# Shaping a minibinder against the endopeptidase HyCI

The surface this binder covers is a patch of helices, where nonpolar side chains lie among charged ones, together with several neighboring loops. It belongs to hydrogenase 3 maturation endopeptidase HyCI from Candidatus Bathyarchaeota archaeon, and the 87-residue minibinder meets it with two helices.

Target sequence: MKTKSVARKELKEWLLGAERIVIVGVGNPIFMDDSVGIKLVQDLRGRVPDNVLLIECETTPENYLQEIMDFKPTHVLIVDAALLDLKPGEIALSEPEDLKANNIFSTHFLPVRLFCEYITKASGAKIKLLLIQPKEIDLGEELSPEVFSSKEKIVKLLLSTLSMKNRH

Starting binder: MSELEWEKKRLIAIAEKTIEEIRSAAAFFGMLANDVLRLAKENSPEAREEIRKTIENMEEAEELMIRLMKKLIETLKKLLEVMEEMS

Backbone model:
């Protein structure tokens, strides 16, 4: 698992090599920072090339397995909030195998891990999780300032990285 | 909105979230069970090992569902208490 600036650098390098990308937003849209994955994907809509599929799966990833597999991805990025013992808004880049070994606690941990296993078996796609440390999870539609700022930086990184692929 | 009205709204939202989490865990539980049945069409050491791993995942999904069902019942009891206080 890689954190902070190392995570951002590795994410950029990983996506530059990818031919068909799925980006999946996980979380509950009405529970403050638990919505960060969903809101990040929403910010990308209409702004990514055709080799990128955007999925807002919320809390039911099993409903999207067929759509993802039909896309035949080479890379799948899952964006979720997770308790990482980091400062609010700080990020980690992880692989599905590391979730169990590192005691990472997402509100959706088991369904997300099983979801990743099905995608890997069916497609052979490489999977990474972009995990964002929440500040507050309670009823509310707005992100905390720290998590919002982190989301904005990640969106900017993704948009610039994904547009670079089209220049080759 | 009063404090009790806000708490009622909050408990309803938590309950709805918990119901969806139970449904998701149950969906994976059923998918894993079907995988075991598919793998059972062969009796190789490899198929048996994959079945064992799959059953372990089913046990994890079961444990999660039990925790979520207990949480849901607790949440609904709190909702009832708030409703009684509002009356």
């Amino acid at each position: 698992m890689k954190t902070k600036s190392v995570a951002r650098k590795e994410l950029k390098e990983w996506l530059l090599g990818a031919e068909r990308i799925v980006i999946v937003g996980v979380g509950n849209p009405i529970f403050m920072d638990d919505s960060v994955g969903i809101k990040l994907v929403q910010d990308l809509r209409g702004r990514v090339p055709d080799n990128v599929l955007l999925i807002e799966c919320e809390t039911t990833p099993e409903n999207y397995l067929q759509e993802i597999m039909d896309f035949k991805p080479t890379h799948v990025l899952i964006v979720d909030a997770a308790l990482l013992d980091l400062k609010p808004g700080e990020i980690a880049l992880s692989e599905p195998e590391d979730l169990k070994a590192n005691n990472i606690f997402s509100t959706h941990f088991l369904p997300v891990r099983l979801f990743c296993e099905y995608i890997t078996k069916a497609s052979g796609a490489k999977i990474k999780l972009l995990l964002i440390q929440p500040k507050e999870i309670d009823l509310g539609e707005e992100l905390s300032p720290e998590v919002f700022s982190s989301k904005e930086k990640i969106v900017k990184l993704l948009l610039s990285t994904l547009s670079m692929k089209n220049r080759h | 909105m009063s404090e009790l009205e806000w708490e009622k709204k909050r408990l309803i939202a938590i309950a709805e979230k918990t119901i969806e989490e139970i449904r998701s865990a149950a969906a994976f539980f059923g998918m894993l069970a079907n995988d075991v049945l598919r793998l059972a069409k062969e009796n190789s050491p490899e198929a048996r090992e994959e079945i064992r791993k799959t059953i372990e995942n089913m046990e994890e999904a079961e444990e999660l569902m039990i925790r979520l069902m207990k949480k849901l019942i607790e949440t609904l009891k709190k909702l009832l208490e708030v409703m009684e206080e509002m009356s």

Every structure and binding outcome here is computed, and none is measured. Each candidate applies its swaps to the incumbent, the best design so far, which is initially the starting binder.

1. After Glu21→Asn + Asn57→Asp, the binder is predicted to hold the target far more loosely than the incumbent does. Glu21, on helix 1, only grazes the target, but Asn57, on helix 2, hydrogen-bonds to target Arg113 and Glu117. Aspartate may repel Glu117, though no reliable pose emerges to confirm this.

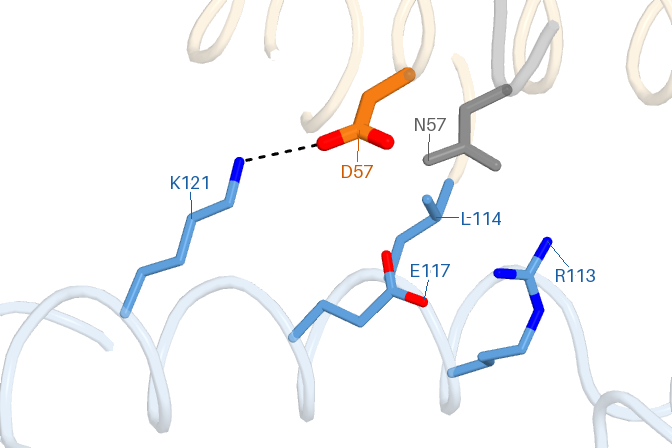
Asn57→Asp near target Arg113, Leu114 and Glu117, with the old side chain gray, the new one orange and target residues blue. These views use one predicted model apiece and draw its polar contacts as dashes; the discussion ignores those that don't recur across predictions.

2. With Met31→Phe + Asn57→Glu, predicted binding deteriorates sharply. Met31, on helix 1, originally rests against target Tyr118 and bonds to it through the backbone. The new pose is uncertain, but either the rigid ring or another acid near target Glu117 could be responsible.

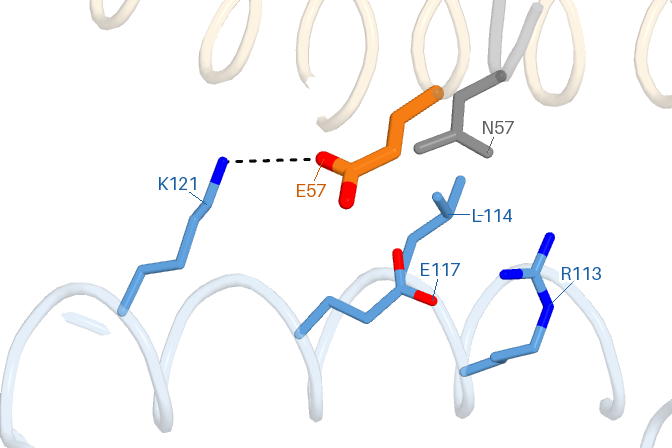
Asn57→Glu near target Arg113, Leu114 and Glu117.

3. The Glu21→Ser + Phe28→Met candidate is dropped, with far weaker predicted binding. In the incumbent, Phe28 reaches from helix 1 to target Glu62, Pro111, Leu114, Phe115 and Tyr118. Flexible methionine may fill this largely nonpolar site poorly, although the candidate cannot be placed with confidence.

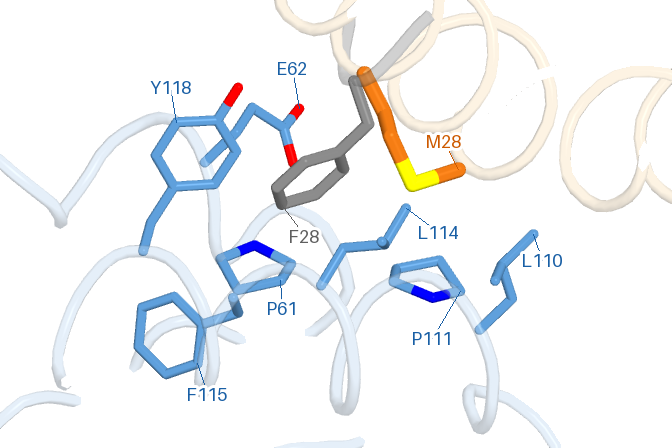
Phe28→Met, overlaid on the earlier design's pose, among target Pro111, Leu114, Phe115 and Tyr118.

4. If Leu32→Phe + Leu64→Met is applied, binding is expected to go down. On helix 1, Phe32 keeps target Leu114 but loses Tyr118; on helix 2, Met64 keeps target Leu110 but trades Pro111 for Phe109. Binder Phe28 and Met31 also lose interactions with Tyr118, which new polar links to target Asp34 and Thr59 apparently cannot offset.

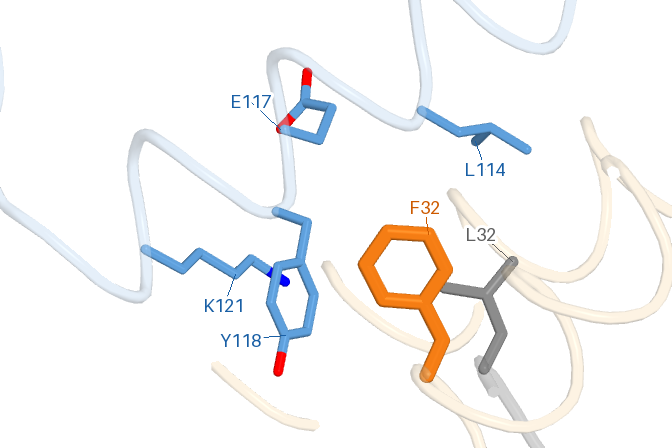
Leu32→Phe beside target Leu114 and Tyr118.

5. Relative to the incumbent, Arg10→His + Phe28→Val is predicted to bind far worse. Arg10, on helix 1, originally forms a salt bridge with target Asp138. No dependable pose results, but histidine is mostly uncharged and valine is much smaller than phenylalanine, so both sites may suffer.

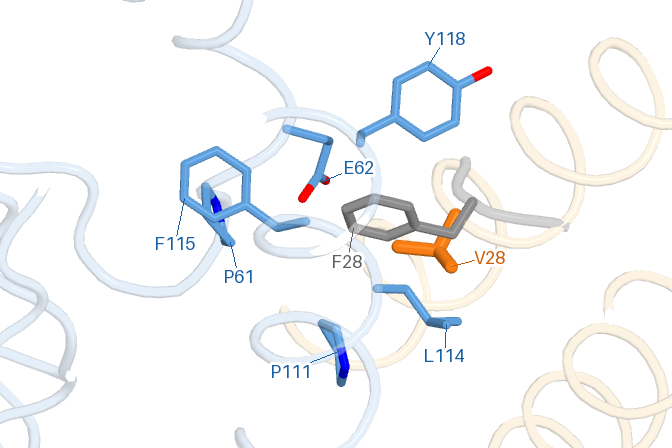
Phe28→Val among target Pro111, Leu114, Phe115 and Tyr118.

6. After Glu50→Tyr + Glu60→Arg, both on helix 2, the modelled grip is far looser. Glu50 merely brushes target Lys121, whereas Glu60 forms salt bridges with target Lys100 and Arg113. Reversing that charge plausibly turns attraction into repulsion, though the new arrangement is unresolved.

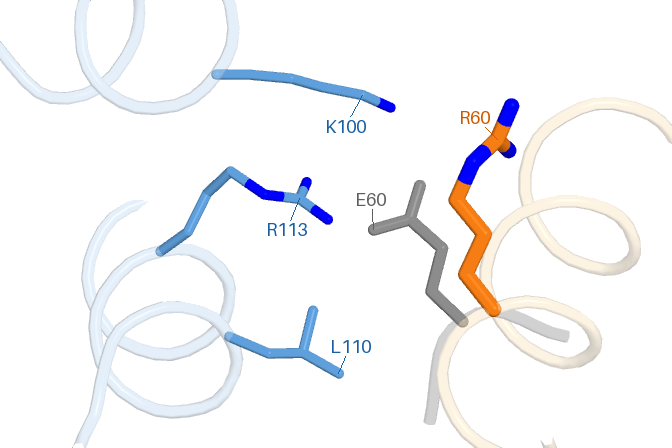
Glu60→Arg, overlaid on the earlier design's pose, near target Lys100, Leu110 and Arg113.

7. With Lys9→Glu + Ile14→Ala, computed binding deteriorates greatly. These helix 1 positions originally lean on target loop residues, Lys9 on Leu139 and Ile14 on Phe31. Alanine offers less nonpolar surface and glutamate may repel target Asp138, but there is no trustworthy pose in which to check either idea.

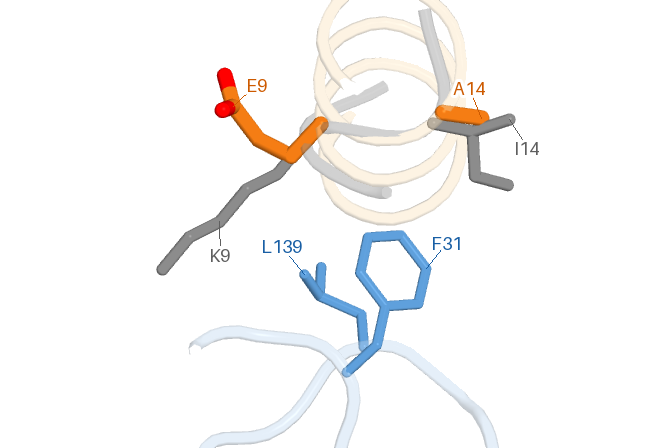
Lys9→Glu + Ile14→Ala with target Phe31 and Leu139.

8. The Phe28→Arg + Leu32→Ile candidate is discarded, since it is predicted to bind far worse. Both original residues contact target Leu114 and Tyr118. The candidate's placement is uncertain; burying a charge here is probably costly, and isoleucine's branching may also fit poorly.

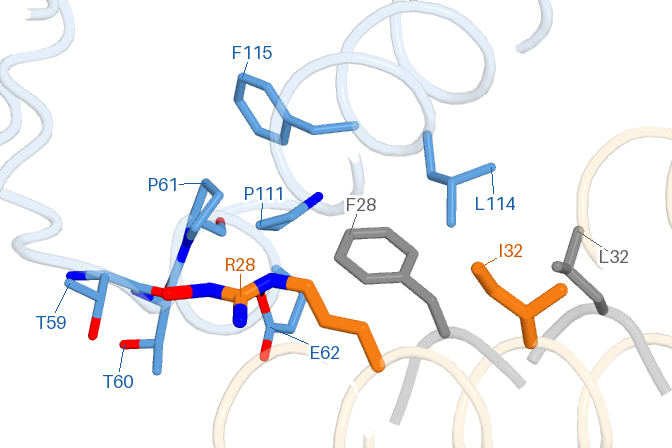
Phe28→Arg + Leu32→Ile near target Glu62, Pro111, Leu114 and Phe115.

9. If Arg10→His + Phe28→Ile is applied, predicted binding falls steeply. As in candidate 5, no convincing pose emerges. Isoleucine is larger than valine, but the binder still lacks both its aromatic ring and the charge that pairs with target Asp138.

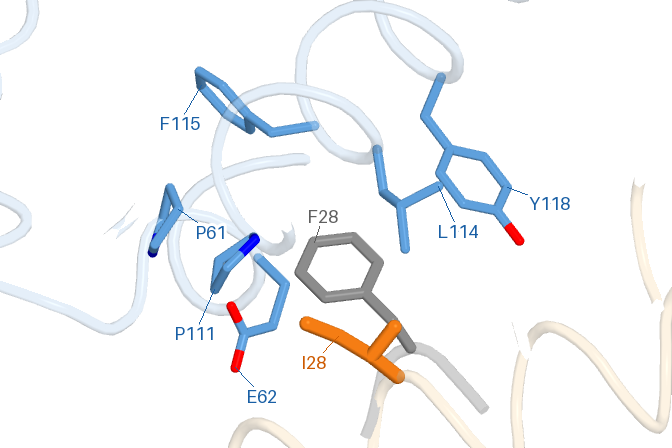
Phe28→Ile among target Pro111, Leu114, Phe115 and Tyr118.

10. Relative to the incumbent, Lys17→Asp + Ala61→Leu is predicted to bind better, and it takes over. On helix 1, position 17 exchanges contact with target Phe31 for a hydrogen bond to Asn28. On helix 2, Ala61 scarcely reaches target Leu110, whereas leucine settles against both Leu110 and Leu114. Either gain may outweigh the lost backbone bond between binder Met31 and target Tyr118.

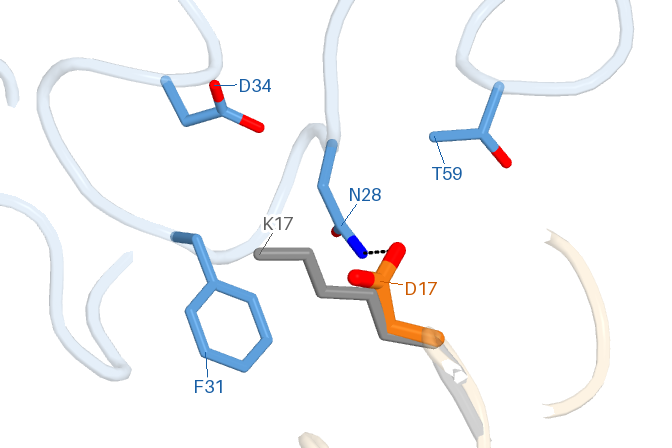
Lys17→Asp near target Asn28, Phe31 and Asp34.

11. After Phe28→Val + Leu64→Arg, the binder is expected to hold far more loosely than the new incumbent. Leu64 lies against target Thr107, Leu110 and Pro111, sharing the proline with binder Phe28. Shrinking one side chain and charging the other probably spoils this cluster, though no reliable pose shows how.

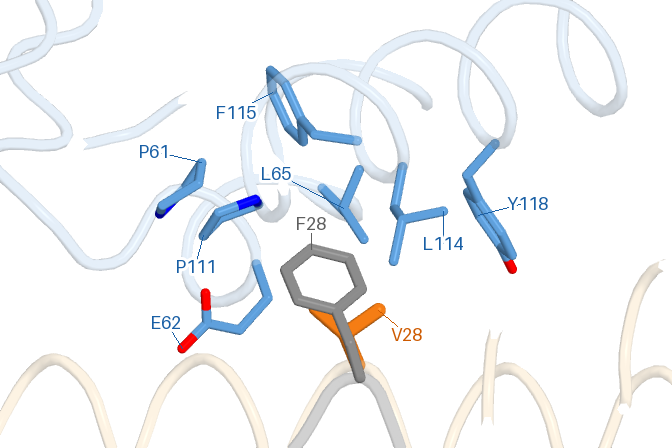
Phe28→Val near target Leu65, Pro111, Phe115 and Tyr118.

12. With Glu20→Ser + Asp35→Gly, both on helix 1, predicted binding deteriorates. Ser20 turns a marginal contact with target Thr59 into a hydrogen bond, but Gly35 gives up the hydrogen bond and packing with target Tyr118. Binder Phe28 and Leu32 lose that tyrosine too, suggesting that the surrounding cluster loosens.

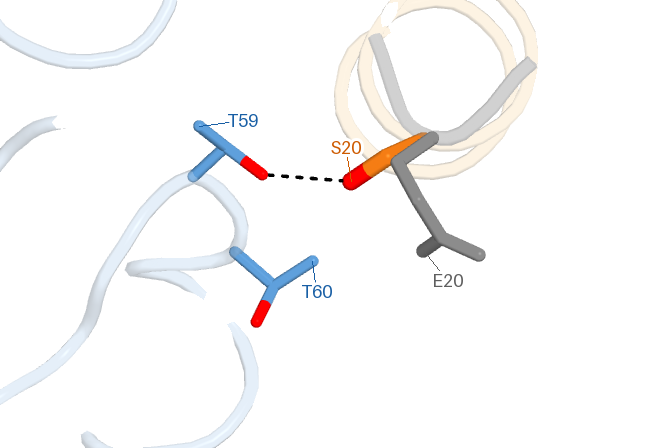
Glu20→Ser beside target Thr59 and Thr60.

13. The Arg10→Met + Asn57→Asp candidate is dropped, with far weaker modelled binding. Met10 still touches target Leu139 but loses the salt bridge to Asp138. Asp57 gains one to target Arg113, yet sits close to the like charge of Glu117. That repulsion would fit every candidate with an acid at position 57, although none isolates it.

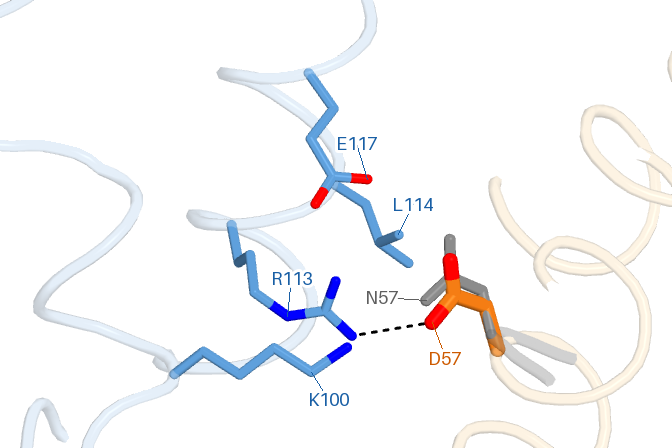
Asn57→Asp near target Lys100, Arg113 and Glu117.

14. If Ala13→Leu + Leu61→Ile is applied, binding is predicted to drop sharply. On helix 1, Leu13 leaves target Phe31 for Ile30 and Leu139, while Ile61 keeps leucine's partners. Binder Lys9 loses target Leu139, and binder Leu32 loses target Leu114. Extra bulk at position 13 may unseat the helix.

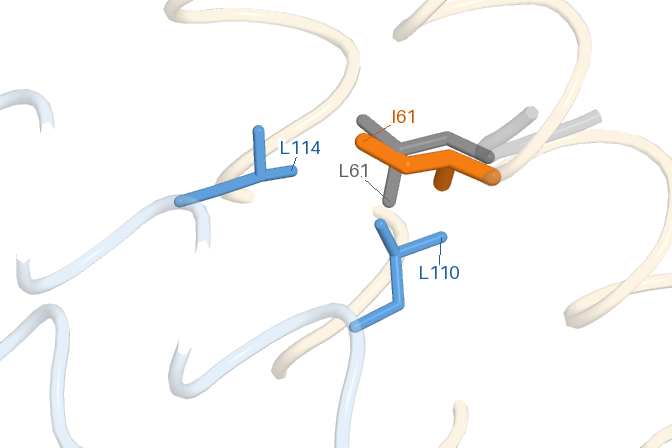
Leu61→Ile beside target Leu110 and Leu114.

15. Relative to the incumbent, Glu21→Arg + Glu85→Ala is predicted to bind better, and both swaps are carried forward. Glu21 only skims target His108, whereas arginine lies against it and forms a salt bridge with target Asp34. Binder Ala13 also gains target Leu139. Position 85 has no lasting target contact in either form, so arginine is the likelier contributor.

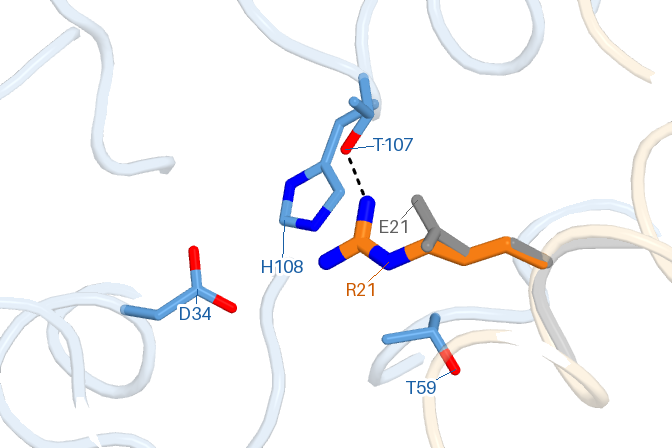
Glu21→Arg near target Asp34 and His108.

16. After Arg21→Gln + Arg23→Tyr, the predicted hold is looser than the incumbent's. Neutral glutamine loses the bridge to target Asp34 and hardly reaches His108. Position 23, also on helix 1, makes no consistent contact before or after, which again suggests that arginine matters at position 21.

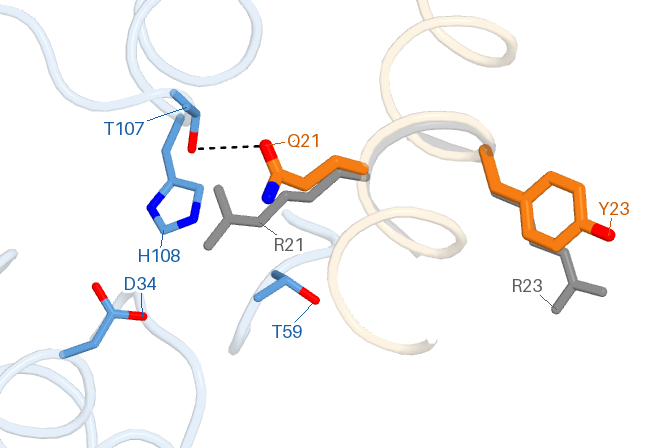
Arg21→Gln + Arg23→Tyr with target Asp34, Thr107 and His108.

17. With Ala13→Phe + Leu64→Met, computed binding deteriorates severely. Phe13 adds target Ile30, but binder Lys9 and Arg10 lose their packing against target Leu139 and Asp138, respectively. Met64 loses target Leu110. Crowding at position 13 is again plausible, as is a poorer fit for methionine.

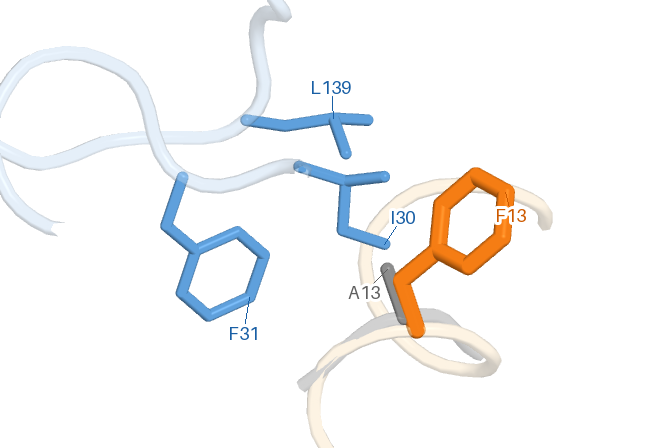
Ala13→Phe among target Ile30, Phe31 and Leu139.

18. The Ile14→Leu + Phe28→Tyr candidate is set aside, with weaker predicted binding. Leu14 retains target Phe31, and Tyr28 keeps the ring's partners while adding a hydrogen bond to the backbone of target Glu62. Target Leu139 loses binder Ala13 but gains Arg10. These contacts do not explain the decline.

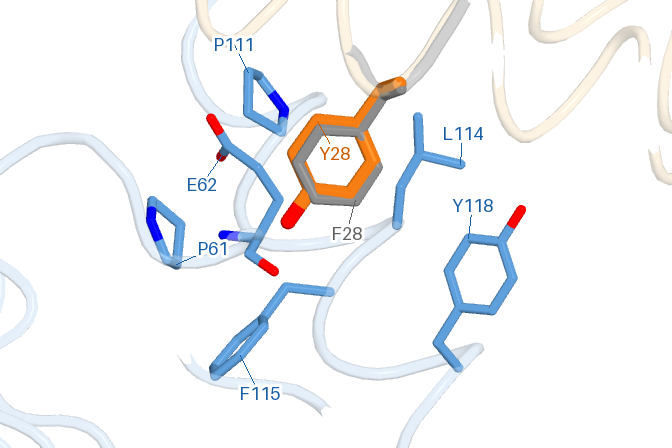
Phe28→Tyr among target Glu62, Pro111, Phe115 and Tyr118.

The best design is candidate 15, which carries Lys17→Asp + Glu21→Arg + Ala61→Leu + Glu85→Ala. It is predicted to bind far better than the starting binder, through a confidently modelled interface.

Final binder: MSELEWEKKRLIAIAEDTIERIRSAAAFFGMLANDVLRLAKENSPEAREEIRKTIENMEELEELMIRLMKKLIETLKKLLEVMEAMS

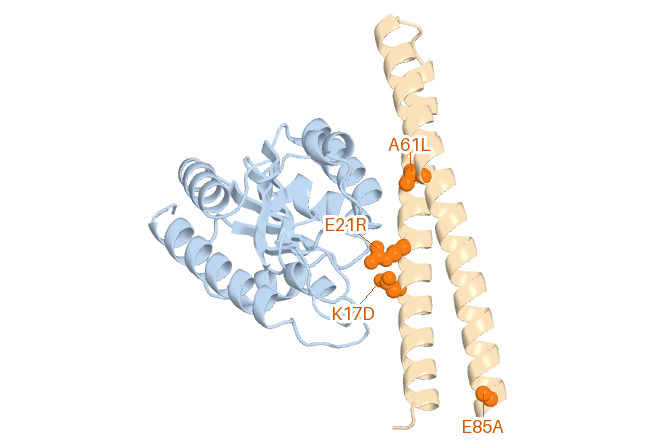
The whole final complex, with the target pale blue, the binder pale orange and side chains that differ from the start as orange spheres.

The predictions favor a nonpolar core of binder Phe28, Leu32, Leu61 and Leu64 over target Leu110, Pro111, Leu114, Phe115 and Tyr118, with binder Met31 and Asp35 also engaging the tyrosine. Around that core they favor matched polar partners: binder Arg10 with target Asp138, Asp17 with target Asn28, Arg21 with target Asp34, and both Glu60 and neutral Asn57 with target Arg113. Beside target Phe31, they favor small Ala13 and nonpolar Ile14.

Because the swaps come in pairs, each individual preference remains an inference. On that footing, the predictions argue against replacing Phe28, enlarging position 13, placing an acid at 57 or a positive charge at 60, and gaining peripheral hydrogen bonds at the expense of packing around target Tyr118.